Interviewer: What chemical problem does this site pose?

Designer: On this tetratricopeptide repeat protein from Clostridium sporogenes, a binder must cover hydrophobic helical surface while accommodating the charges around it. All structures and outcomes here are model predictions, untested by experiment.

Interviewer: The target sequence is MHIKRTYIYIELLEKIIKIDESDEYLYEEIINGYILLKEFKKAIEYCNRYFEKFKKSEKPYLLIMKIYFINKNRTKFNKVLEKLKESNIILNKDSLNLIKFWLEGEI

The starting minibinder is SLAEPFAKKAEKIAEKNPKAGGKIAVVTAEVFIKNEVEAEEVDKLVDSMVEIAGKYGEGYAKLAKKYRKDPEKRLESVKELADAFVEAVKEAQ

Predicted structure:
């Protein structure tokens, strides 16, 4: 991984998202970039912005769950999963399979 | 290439919103220059803009030939090219 290039990439995405505010993919790229750099506080901050902009999207929940899975924090992982269940968002098959994979032994 | 994904995004957006496409090109060059990204990447961004706008008119091609390689003036040149790109796209429509 090229750390300097990743920071440059994120800086550019952060400026572009202000020009093209409707592109959900830009949020995912920024968040995954911060996850790759292990800057989890910033990744979660962007997940919150993503959620505020796209309230029907399951993606920010999955990204926060990914962070807590990486950090082996099952308590917070489960709290986010509960919030997702309460949201009434209909999950696609790939998202359900990913959650099952993270839960280990739920498959 | 670091430049290619953003040049393609600028092109795609410019088809529907030329000002937004131009802004993305300028912002990309600004970030590259600020972070001392190799001059070759800035040149690739400029080359992509020239190629795309070459479909739209010779006025843009003349301005692109004036593009300055001087690092201190390069960002100003990119801004001028972005403006010309927007005008070329509008004239073709």

How do they meet?

Designer: F6, in the binder's first helix, rests on target Y9, L12, L13 and I16. In its second helix, I24 covers target I16 and I19, and T28 meets target L12.

Interviewer: True or false: V31K with N35S in the binder would outperform the starting design.

Designer: False, it is predicted to do far worse. Binder V31 lay against target E11, L12 and K15, while N35 hydrogen-bonded to that glutamate. The variant has no reliable pose, leaving the cause unclear.

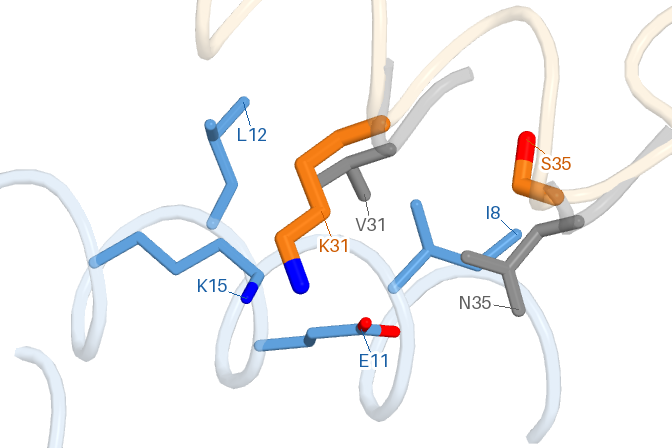
V31K and N35S overlaid on the earlier pose near target I8, E11, L12 and K15, with old side chains gray, new ones orange and target residues blue. Dashes in these pictures mark polar contacts in a single prediction; only those that persist from model to model count as bonds in the text.

Interviewer: Do I13A, K23D and I52V give the target a stronger partner?

Designer: Yes, a stronger predicted partner, and all three carry forward into the current lead. Binder A13 still touches target D20, binder D23 settles against target I19, and position 52 stays off the interface. Binder K9 trades salt bridges with target D20 and D23 for one with E29, while binder K12 takes over target D23. The smaller alanine may permit this rearrangement, but no substitution is isolated.

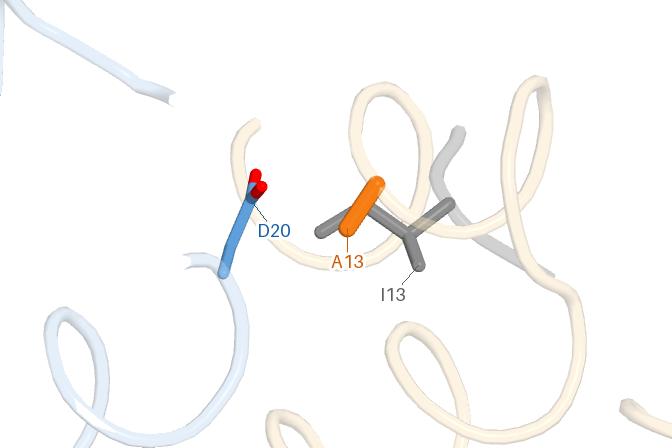
I13A beside target D20.

Interviewer: Do A13M, V27L and F32H weaken the interaction?

Designer: Yes, severely, the predictions say. These positions touched target D20, K15, I19 and L12. With no dependable pose, crowding or lost hydrophobic contact is only a guess.

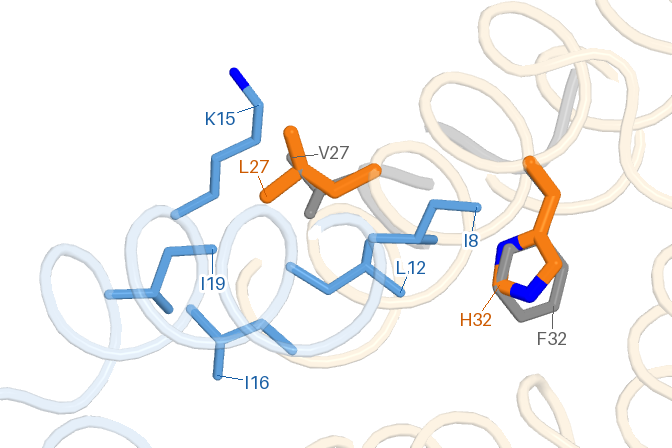
V27L and F32H near target L12, K15 and I19.

Interviewer: True or false: L2V, A13M and A20V would beat the current lead.

Designer: False, they are expected to fall far short. Binder residue 2 shifts from target Y9 to R5, and V20 meets target I19. Binder K9 returns to its original aspartate partners, suggesting that added bulk undoes the rearrangement.

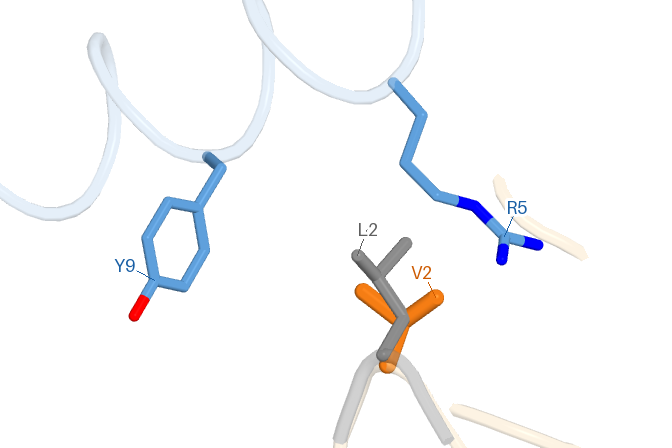
L2V beside target R5 and Y9.

Interviewer: Would L2E, A20G and I24V make a stronger partner?

Designer: No, a much weaker one in the model, with no settled pose. Glutamate puts charge where leucine met target Y9, glycine can destabilize a helix, and valine offers target I16 and I19 less surface. Any could contribute.

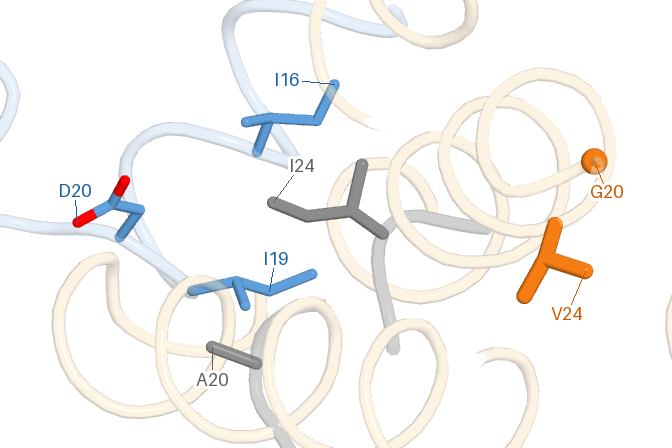
I24V and A20G overlaid on the earlier pose near target I16, I19 and D20.

Interviewer: Do I24L, V27Y and K34L loosen the interaction?

Designer: Yes, predicted binding drops sharply, and the pose is uncertain. Binder K34 only grazed target E11, so I suspect the reshaped packing against target K15, I16 and I19.

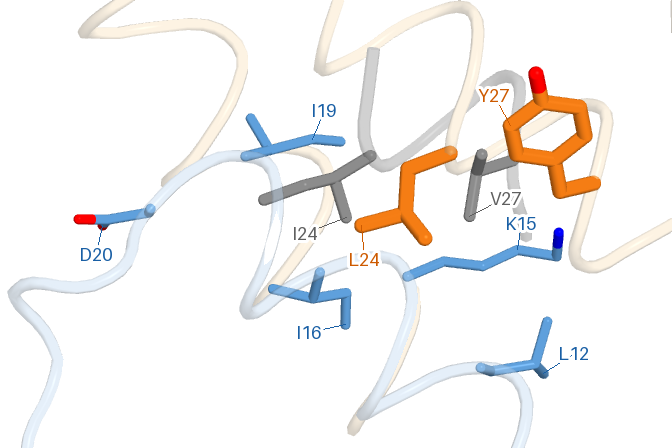
V27Y and I24L near target K15, I16 and I19.

Interviewer: True or false: S1I, L2W and K9M would improve binding.

Designer: False, the computed result is far worse. Binder I1 reaches target R5, and W2 spreads over target R5, I8 and Y9. M9 keeps lysine's contacts with target L13 and L26 but cannot pair with E29. Extra hydrophobic contact apparently does not compensate.

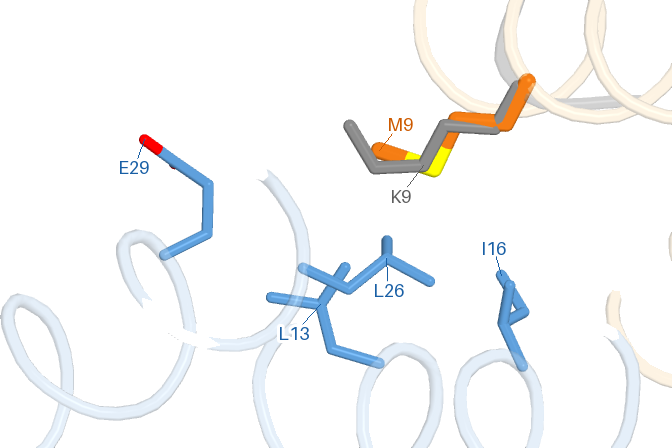
K9M among target L13, I16, L26 and E29.

Interviewer: Does V31K with Y67N give the target a stronger partner?

Designer: Yes, a stronger one by prediction, and this variant becomes the current lead. Binder K31 keeps valine's contacts with target E11 and L12, exchanges K15 for I8, and adds a salt bridge to E11. Lysine plausibly suits this spot because its hydrocarbon stem packs while its tip pairs. Binder N35 loses its hydrogen bond, and P5 gains target Y9. N67 makes no lasting contact but could act indirectly. The earlier V31K loss may therefore reflect N35S or the different background.

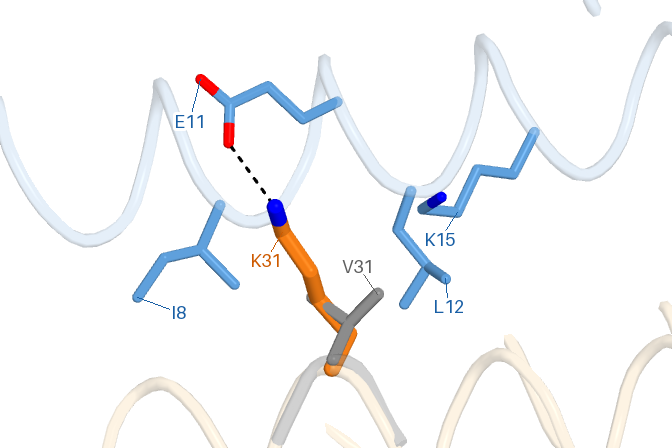
V31K among target I8, E11, L12 and K15.

Interviewer: Do F32L, N35D and E38D weaken the interaction?

Designer: Yes, it is predicted to weaken. Binder residue 32 loses target L12, and D35 brings negative charge near target E11. The shorter D38 no longer pairs with target R5, although binder E41 steps in.

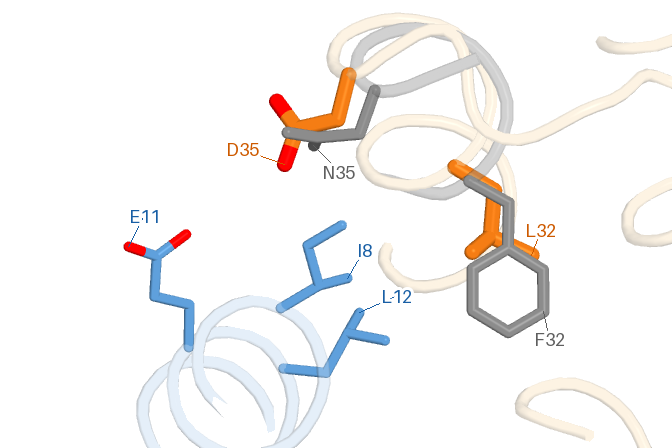
N35D and F32L near target I8, E11 and L12.

Interviewer: True or false: D23F, K31I and E38L would outperform the current lead.

Designer: False, they would underperform badly in the model. All three new side chains find hydrophobic contacts, but the salt bridges to target E11 and R5 disappear, which probably outweighs that packing.

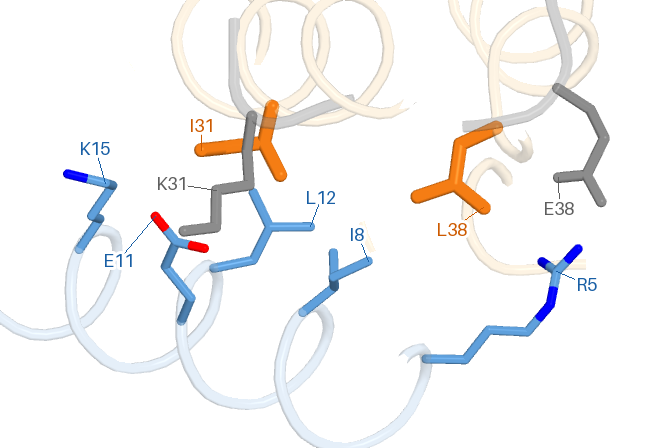
K31I and E38L near target R5, I8 and E11.

Interviewer: Would A13L, E38P and K69D yield a stronger partner?

Designer: No, a weaker one is expected. Proline gives up the bridge to target R5, and position 69 stays off the interface. With leucine beside target D20, binder K9 leaves target L13 and L26 for the aspartates, again suggesting that bulk at 13 redirects it.

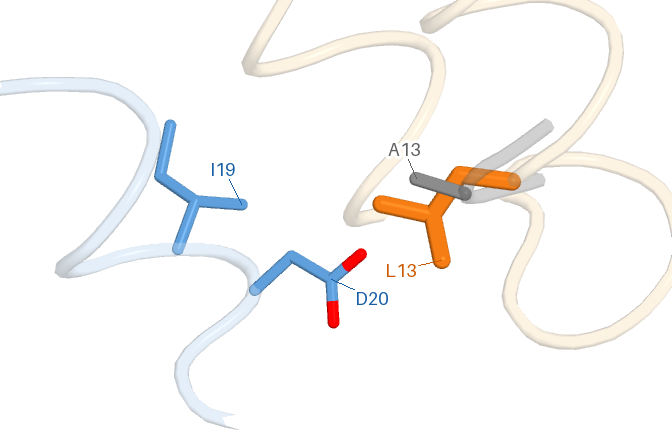
A13L beside target I19 and D20.

Interviewer: Is the interaction weakened by L2V, I24V and V37F?

Designer: Yes, greatly, as modelled, and no trustworthy pose emerges. The valines shorten side chains that touched target R5, Y9, I16 and I19, while phenylalanine adds bulk near target I8. Their effects cannot be separated.

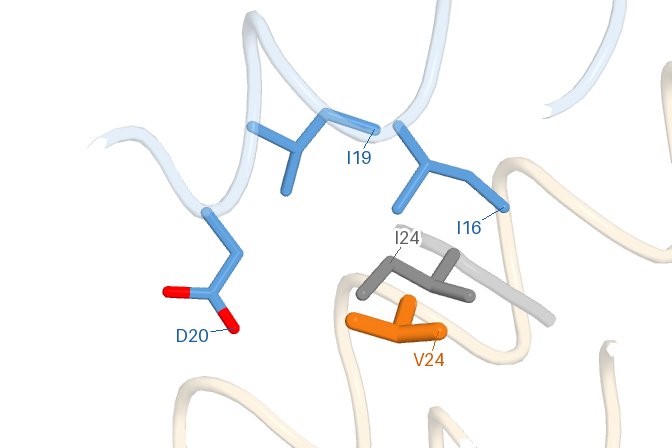
I24V overlaid on the earlier pose near target I16, I19 and D20.

Interviewer: True or false: K9E with A20R would bind better.

Designer: False, predicted binding is far poorer. Binder R20 gains a salt bridge to target D20, but E9 forfeits the one to target E29 and sits near target D23, where repulsion is likely.

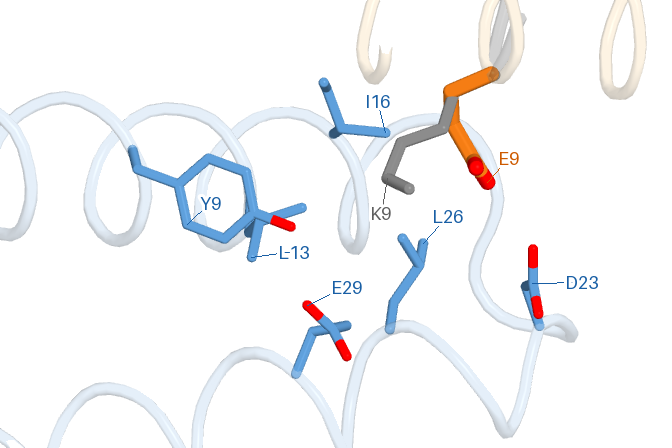
K9E near target D23, L26 and E29.

Interviewer: Do K16A, I24L and N35Q make a stronger partner?

Designer: No, a far weaker predicted one, without a convincing pose. Binder K16 only brushed target S22, whereas I24 and N35 rested on target isoleucines. Every variant altering I24 has lost its pose, hinting that shape matters there, though other substitutions always accompany it.

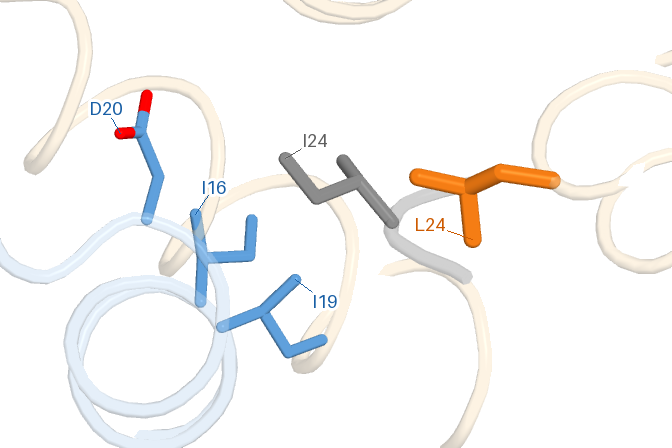
I24L overlaid on the earlier pose near target I16, I19 and D20.

Interviewer: Does K12E with T28V weaken the interaction?

Designer: Yes, heavily, by prediction. Binder V28 touches target L12 as threonine did. Reversing the charge at binder position 12 removes the bridge to target D23, the likelier cause.

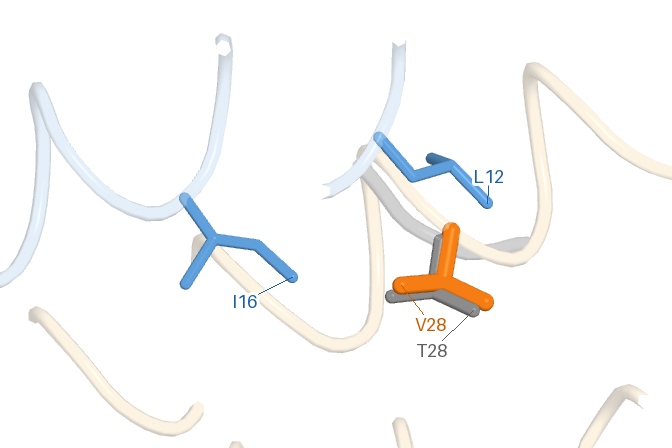
T28V beside target L12 and I16.

Interviewer: True or false: K9E with K31R would surpass the current lead.

Designer: False, it is computed to trail far behind. Arginine preserves the bridge to target E11, though it trades target I8 for K15. Binder E9 faces target D20 and D23, so repulsion is again the main suspect.

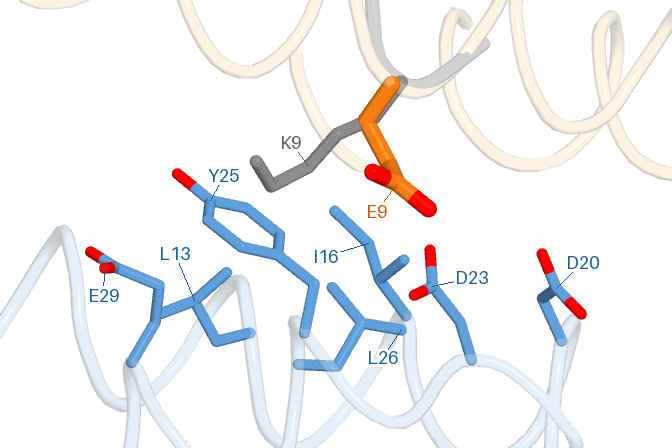
K9E near target D20, D23, L26 and E29.

Interviewer: Does A13M with N35L give the target a stronger partner?

Designer: No, a much weaker one is predicted. Both positions keep their contacts, with target D20 and I8 respectively. Binder K12 loses target D23, however, and L2 loses target Y9, perhaps because the first helix shifts.

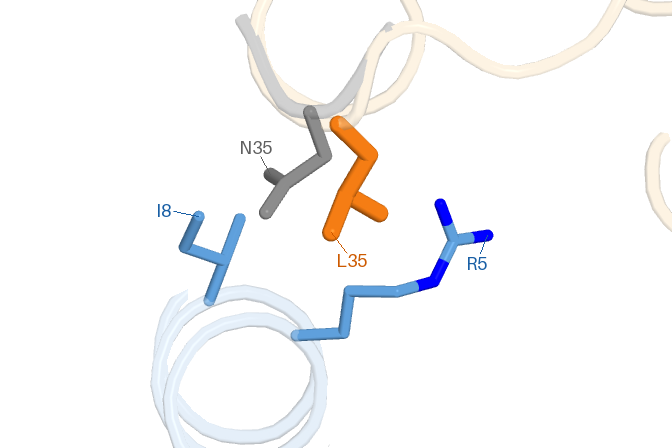
N35L near target R5 and I8, with the old binder overlaid on the new pose.

Interviewer: Which design is best overall?

Designer: The one carrying I13A, K23D, V31K, I52V and Y67N. It is predicted to bind far better than the start, with a confidently modelled interface.

Its sequence is SLAEPFAKKAEKAAEKNPKAGGDIAVVTAEKFIKNEVEAEEVDKLVDSMVEVAGKYGEGYAKLAKKNRKDPEKRLESVKELADAFVEAVKEAQ

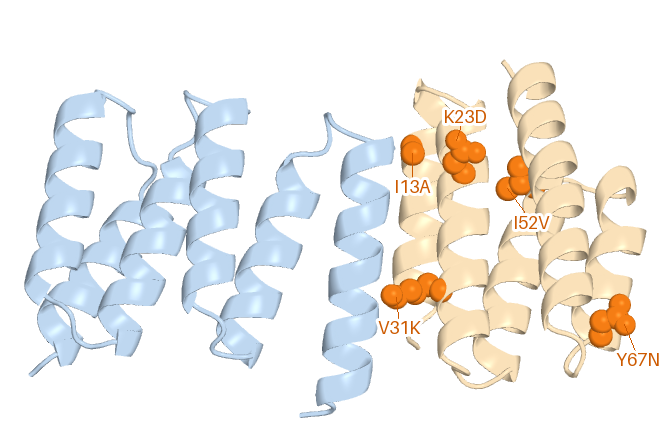
The final complex, with the target pale blue, the binder pale orange and side chains that differ from the start as orange spheres.

Interviewer: What does this target want from a binder?

Designer: The predictions favor a hydrophobic center ringed by complementary charges. Binder F6, I24, V27 and F32, helped by T28, cover target L12, L13, I16 and I19, while binder L2 and P5 meet target Y9. Binder lysines at 9, 12 and 31 pair with target E29, D23 and E11, and binder E38 pairs with target R5. A small residue at binder position 13 and asparagine at 35 are also favored.

Since substitutions came in groups, each preference is an inference. The predictions argue against acids at binder positions 9, 12 and 35, bulk at 13, reshaping I24, and trading salt bridges for extra hydrophobic surface.